Student: The target is profilin from Rhodophyta: MSWQSYIDDNLLASGFCYAAICGFDGSPWANSPGFQLLPEEATLLSKVLSEGNIDTIASNGFTVAGQKYAFTRADLDDEEAAPSIQGRCKEEGLSGRGLIVMKSNQALIVGVHDPEYTSATFRQVNLDMTNLANYLMENGF

The starting minibinder is: QTRRERRLEALEYGLRRLLARHGVTPEQARGASESDDFAAYGVDPSKLTIQERIVAPGIRVELARQ

The two are predicted to dock like this:
């Protein structure tokens, strides 16, 4: 089972319109076409997810694949589930887009949700990504 | 919502979808809850999607709470 199959047959199948799995430095493990995190984006989000300090992203927002997001929510406790960050796209015309980033032991799992592209809700895609991230952690990733 | 509750909610969502797609009732799943073998749940393992394989090991934990 390849890393690309987690993109194609899990995250995109759940209803994300873009998805990526990358190292904490942004090195791509797999991604939907054209959707990769910049090194500085991955490094920032990895630090927030590992250290639990949301102050900078709450004040300034953050970017993913060059698109601007407002921080909306974090789930950062360290028991049983992967920590996560959510955002809402700030680019003109794209305010319906939501973002989820989760951290496993070795990777960031990232997805963009847009209700124009799927009948799946943001909650449903969050649940599916939660299962993937937790599964990867349980298997050492 | 605690992190444990988030994990269990996500597992329940994935398991409900798995059981529904394979035509497994909650009673059938509960009756087989002491087995890690997918066939004990009436599910052919060769027919599981990637998403289903991810949640299938958790079926015993979720059903034991009911």

All structures and binding effects here are computed predictions, untested by experiment.

Which is predicted to bind more tightly, the binder's Y13R mutant or the starting design?

Tutor: The starting design, by far, so it remains the incumbent. Tyr13, in binder helix 1, rests against the target's Gln124, Leu127 and Asp128. With arginine, no reliable binding pose emerges, suggesting that a flexible, charged chain cannot replace the broad ring.

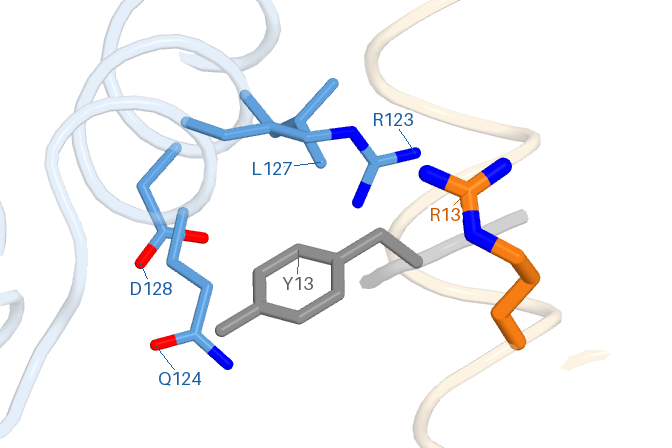
Y13R, overlaid on the earlier pose, near target Gln124, Leu127 and Asp128, with the old side chain gray, the new orange and target residues blue. Here and below, any dashes link polar atoms that lie close in one sampled model; the discussion ignores those that don't recur across predictions.

Student: Would V55Q be expected to raise or lower binding relative to the incumbent?

Tutor: Lower it, most likely. Either side chain, in binder helix 3, touches target Asn131, but the mutant loses helix 1 contacts with target Asp75, Glu80 and Asn131. The longer, polar glutamine may shift how the binder sits.

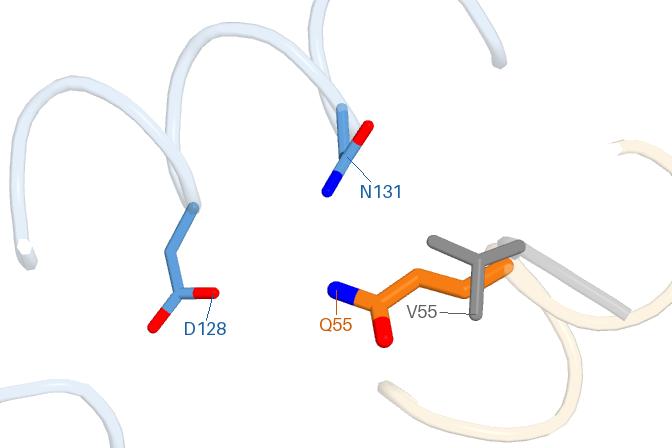
V55Q beside target Asp128 and Asn131.

Student: What happens to binding with R17F?

Tutor: It is predicted to fall sharply. Arg17 in binder helix 1 forms a salt bridge with target Asp128. Phenylalanine cannot pair with that charge, which may explain why the mutant has no dependable pose.

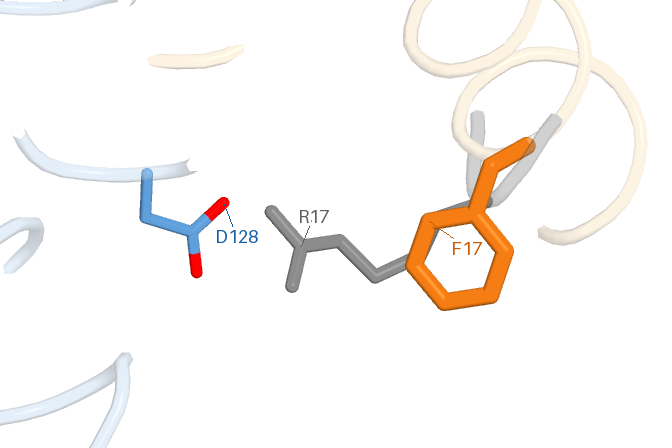
R17F, overlaid on the earlier pose, near target Asp128.

Student: Compare E52D with the incumbent: which binds more tightly?

Tutor: The incumbent, in the predictions. Neither acid at this helix 3 position steadily contacts the target, but the binder's neighboring Gln51 loses its hydrogen bond to target Asp128, so the cost may be indirect.

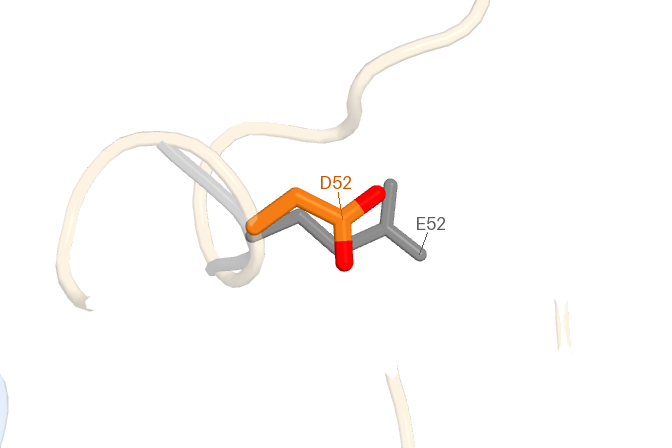
E52D, with no target residue close enough to draw.

Student: Should Y13T raise or lower binding?

Tutor: Lower it greatly, the predictions say. Threonine keeps target Leu127 but loses Gln124 and Asp128, and binder Gln51 also loses its bond to that aspartate. Threonine seems too small to span the patch tyrosine covers.

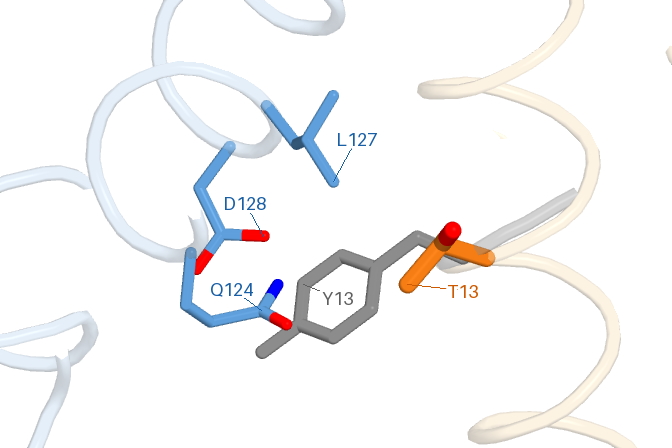
Y13T beside target Gln124, Leu127 and Asp128.

Student: What does Y13L do to binding?

Tutor: Predicted binding drops steeply. Of the tyrosine's target partners, leucine also retains only Leu127. Hydrophobicity alone appears insufficient: taken together, these replacements suggest that tyrosine's reach and flat shape matter.

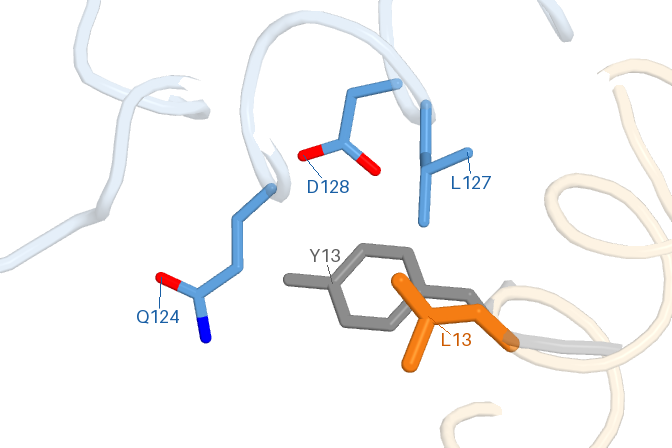
Y13L beside target Gln124, Leu127 and Asp128.

Student: Which holds the target more tightly, G14L or the incumbent?

Tutor: The incumbent, by a wide predicted margin. Gly14 in binder helix 1 just grazes target Asn131, and the leucine mutant finds no convincing pose. There is probably no room for a bulky side chain.

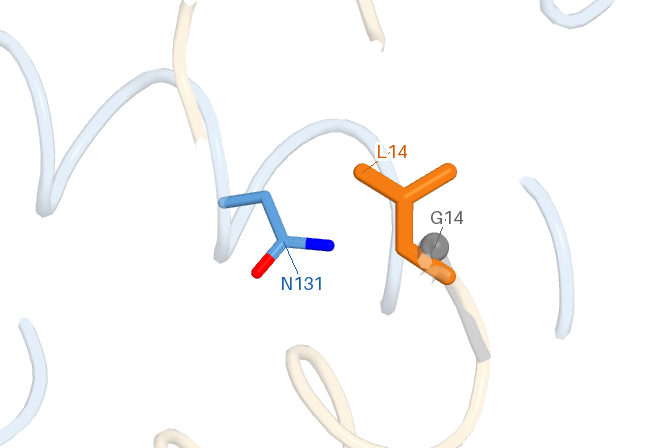
G14L near target Asn131.

Student: Would R53I strengthen or weaken binding?

Tutor: Neither; predicted binding is about unchanged. Arg53 in binder helix 3 only brushes target Met1, and isoleucine makes no lasting contact, so little seems to be at stake. The incumbent stays.

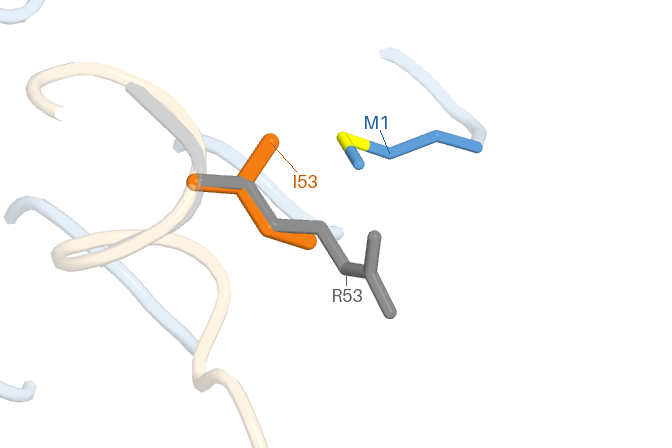
R53I near target Met1.

Student: What happens to binding in the R17E mutant?

Tutor: It is expected to fall a long way. The salt bridge to target Asp128 disappears, and glutamate finds no steady partner. Binder Arg3 gains contacts with target Asp75 and Leu76, apparently without compensating. As with phenylalanine, the missing positive charge is the likely problem.

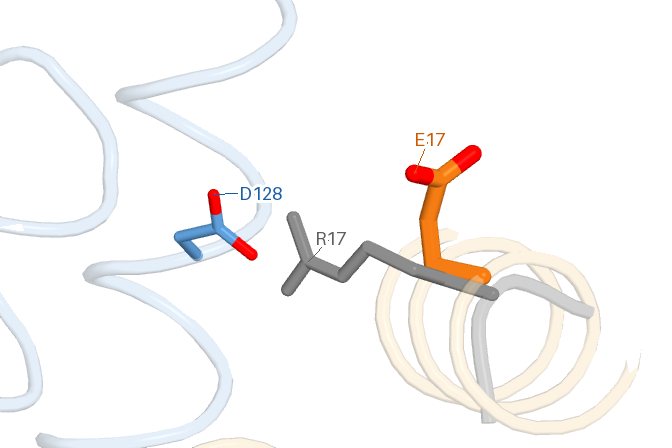
R17E near target Asp128.

Student: Between I50F and the incumbent, which binds better?

Tutor: They are predicted to be about equal, so isoleucine stays. Ile50 in binder helix 3 lies against target Met1, Ser5, Tyr6 and Asp9. Phenylalanine keeps only Met1 and Asp9, suggesting that this patch doesn't demand an exact fit.

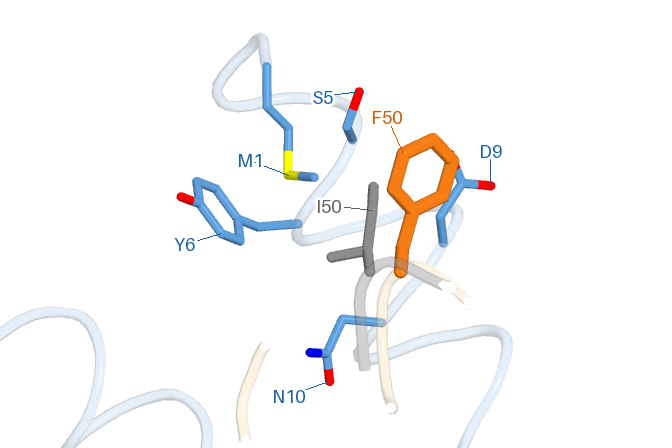
I50F beside target Met1, Ser5, Tyr6 and Asp9.

Student: Would R3V move binding up or down?

Tutor: Neither, by prediction, so it isn't kept. Arg3 in binder helix 1 hydrogen-bonds to the backbone of target Asp77 and lies along the acidic loop through Glu80. Valine touches target Asp75, Asp77 and Asp78 and makes a backbone hydrogen bond with Asp77, apparently an even trade.

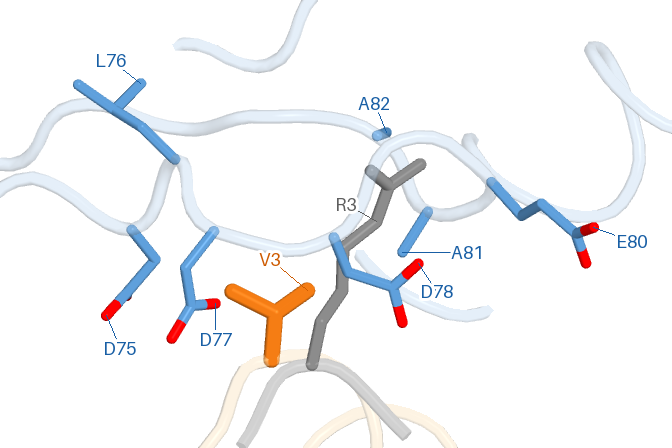
R3V beside target Asp75, Asp77, Asp78 and Glu80.

Student: How does binding respond to P57S?

Tutor: It is predicted to rise greatly, making this mutant the incumbent. Pro57 in binder helix 3 has no steady target contact, whereas serine sits against target Tyr135. Binder Gln51 gains a hydrogen bond to target Asn10, and binder Val61 reaches target Glu138, although binder Ile50 and Val55 lose some packing. Proline lacks the backbone hydrogen that helices use for bonding, so replacing it may let this helix settle better.

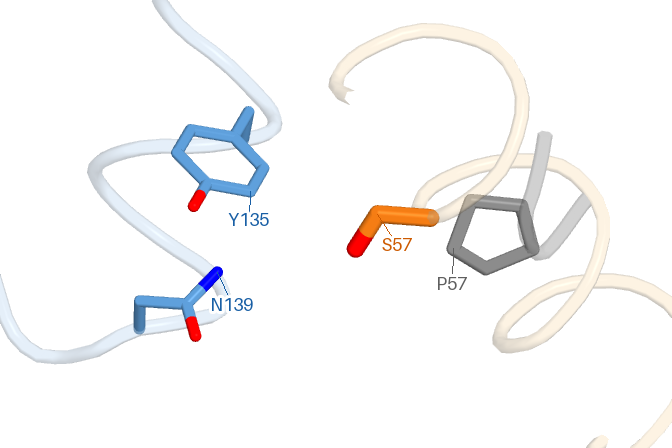
P57S beside target Tyr135 and Asn139.

Student: Compare L11Y with this new incumbent: which binds more tightly?

Tutor: The incumbent is expected to. Leu11 in binder helix 1 makes a backbone hydrogen bond with target Asn131, while tyrosine merely skims Asn131 and Asn134. Binder Arg7 switches its salt bridge from target Glu138 to Glu80, and binder Gln51 loses its bond to target Asn10. The bulky ring may disturb the wider fit.

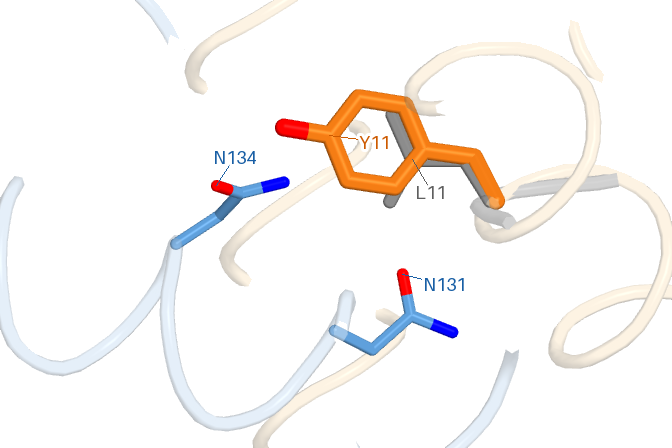
L11Y near target Asn131 and Asn134.

Student: Would L19A be expected to raise or lower binding?

Tutor: Raise it, most likely, and it is carried forward with P57S. Neither residue at this helix 1 position steadily touches the target. Elsewhere, binder Arg3 gains a salt bridge with target Glu79, while binder Arg4 and Ile50 meet target Glu80 and Tyr6, respectively. Alanine may alter the binder's internal packing, but the contacts don't reveal how.

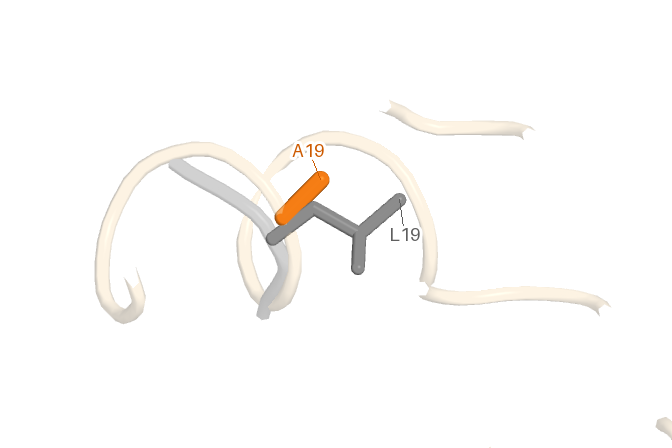
L19A, with no target residue close enough to draw.

Student: What happens with R65H?

Tutor: Predicted binding stays put, as does the incumbent. Arg65 in binder helix 3 has a salt bridge with target Glu80, while histidine has no steady partner. Binder Arg3's bridge to target Glu79 also goes, so both seem dispensable, perhaps because water competes for these charges.

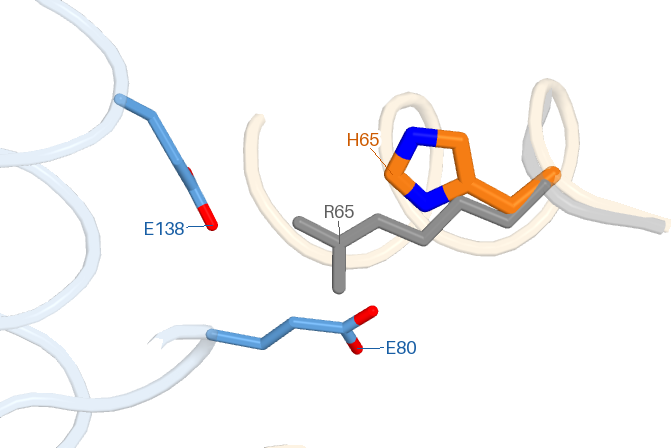
R65H near target Glu80 and Glu138.

Student: Which binds more tightly, R6Q or the incumbent?

Tutor: R6Q is predicted to, and it becomes the incumbent. Arg6 in binder helix 1 leans on target Asp75, whereas glutamine hydrogen-bonds to it. Binder Arg3 gains contacts with target Asp75 and Ala81 while losing its Glu79 bridge. The benefit may come from removing a long, positive side chain near target Arg73, rather than from the new bond itself.

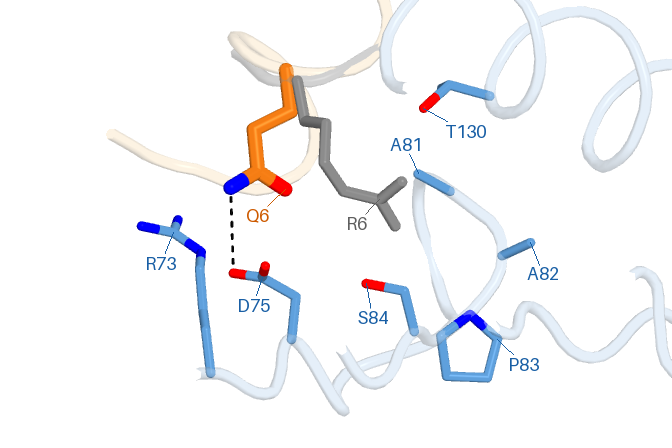
R6Q beside target Arg73, Asp75 and Ala81.

Student: Should L11K raise or lower binding?

Tutor: Neither; modelled binding is much the same, so leucine stays. Lysine loses the backbone bond with target Asn131 and only brushes Asn131 and Glu138, while binder Arg3 rearranges its contacts. Losing that bond is therefore unlikely to explain L11Y alone; a flexible chain may fit where a ring doesn't.

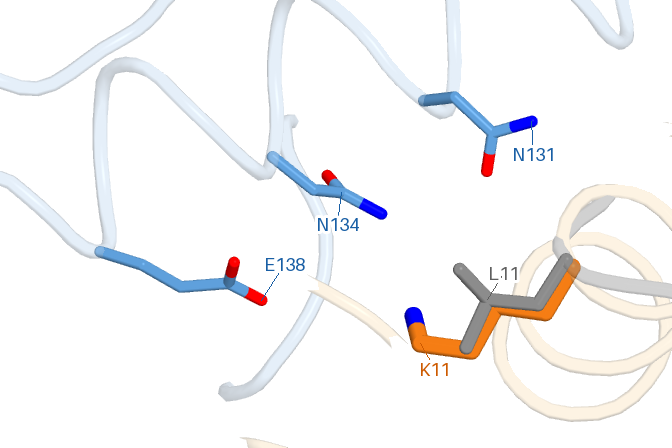
L11K near target Asn131, Asn134 and Glu138.

Student: What does I50L do to binding?

Tutor: It is expected to hold level, and the mutation isn't kept. The incumbent's Ile50 touches target Met1 and Asp9, and leucine adds Ser5 and Tyr6. As with I50F, how much of this patch is covered seems to matter little.

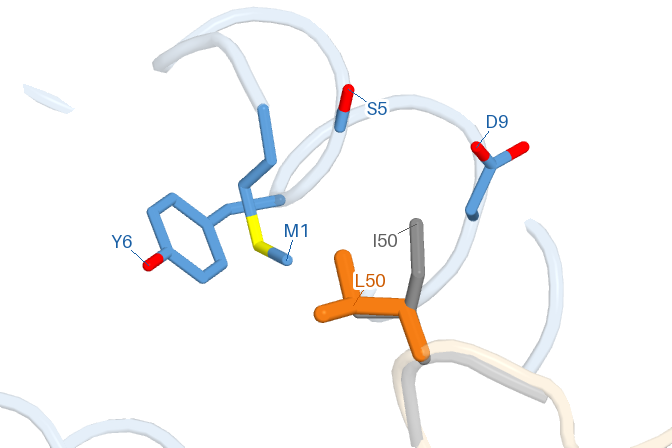
I50L beside target Met1, Ser5, Tyr6 and Asp9.

Student: Compare Q6F with the incumbent: which binds more tightly?

Tutor: Neither; they look equivalent in the predictions, so glutamine stays. Phenylalanine gives up the hydrogen bond to target Asp75 and lies against target Asn126, Leu127 and Thr130. Packing may replace the bond, or both residues may simply benefit from lacking arginine's charge.

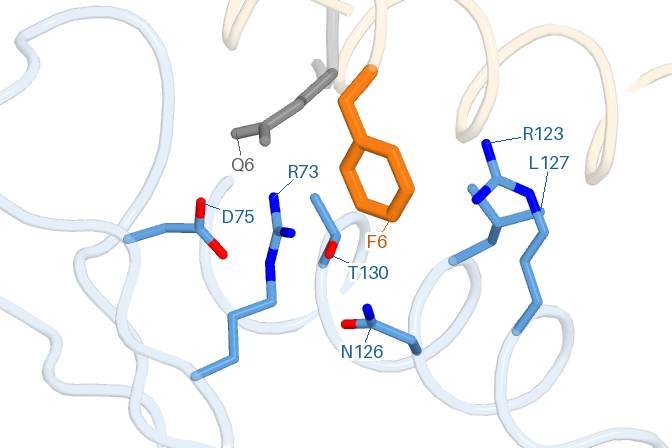
Q6F beside target Asp75, Asn126, Leu127 and Thr130.

Student: Which design comes out best overall?

Tutor: R6Q/L19A/P57S, with a confidently modelled interface and far stronger predicted binding than the start. Its sequence is: QTRREQRLEALEYGLRRLAARHGVTPEQARGASESDDFAAYGVDPSKLTIQERIVASGIRVELARQ

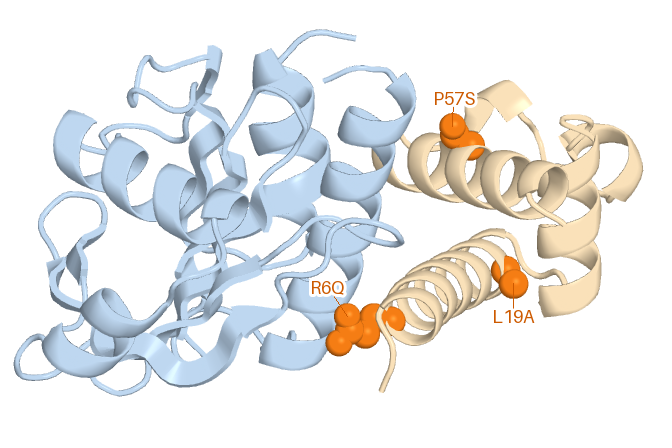
The final complex, with the target pale blue, the binder pale orange and the R6Q/L19A/P57S side chains as orange spheres.

Student: So what does this target want from a binder?

Tutor: On binder helix 1, the predictions favor Tyr13's ring across target Gln124, Leu127 and Asp128, a positive Arg17 facing that aspartate, and tiny Gly14 beside target Asn131. Binder Glu9 pairs with target Arg123, and binder Ala10 nestles against the same helix, though neither is varied here.

On binder helix 3, they favor serine over proline at 57, against target Tyr135. Also unvaried, the binder's polar Gln51 bonds to target Asn10, Ser14 and Asp128, and its hydrophobic Ile54 meets target Tyr6, Leu132 and Tyr135.

Elsewhere in the binder, they favor alanine at 19 and uncharged glutamine or phenylalanine at 6, while positions 3, 50, 53 and 65 tolerate the replacements tried. They argue against replacing Tyr13 or Arg17, adding bulk at 14, or placing tyrosine at 11, aspartate at 52 or glutamine at 55.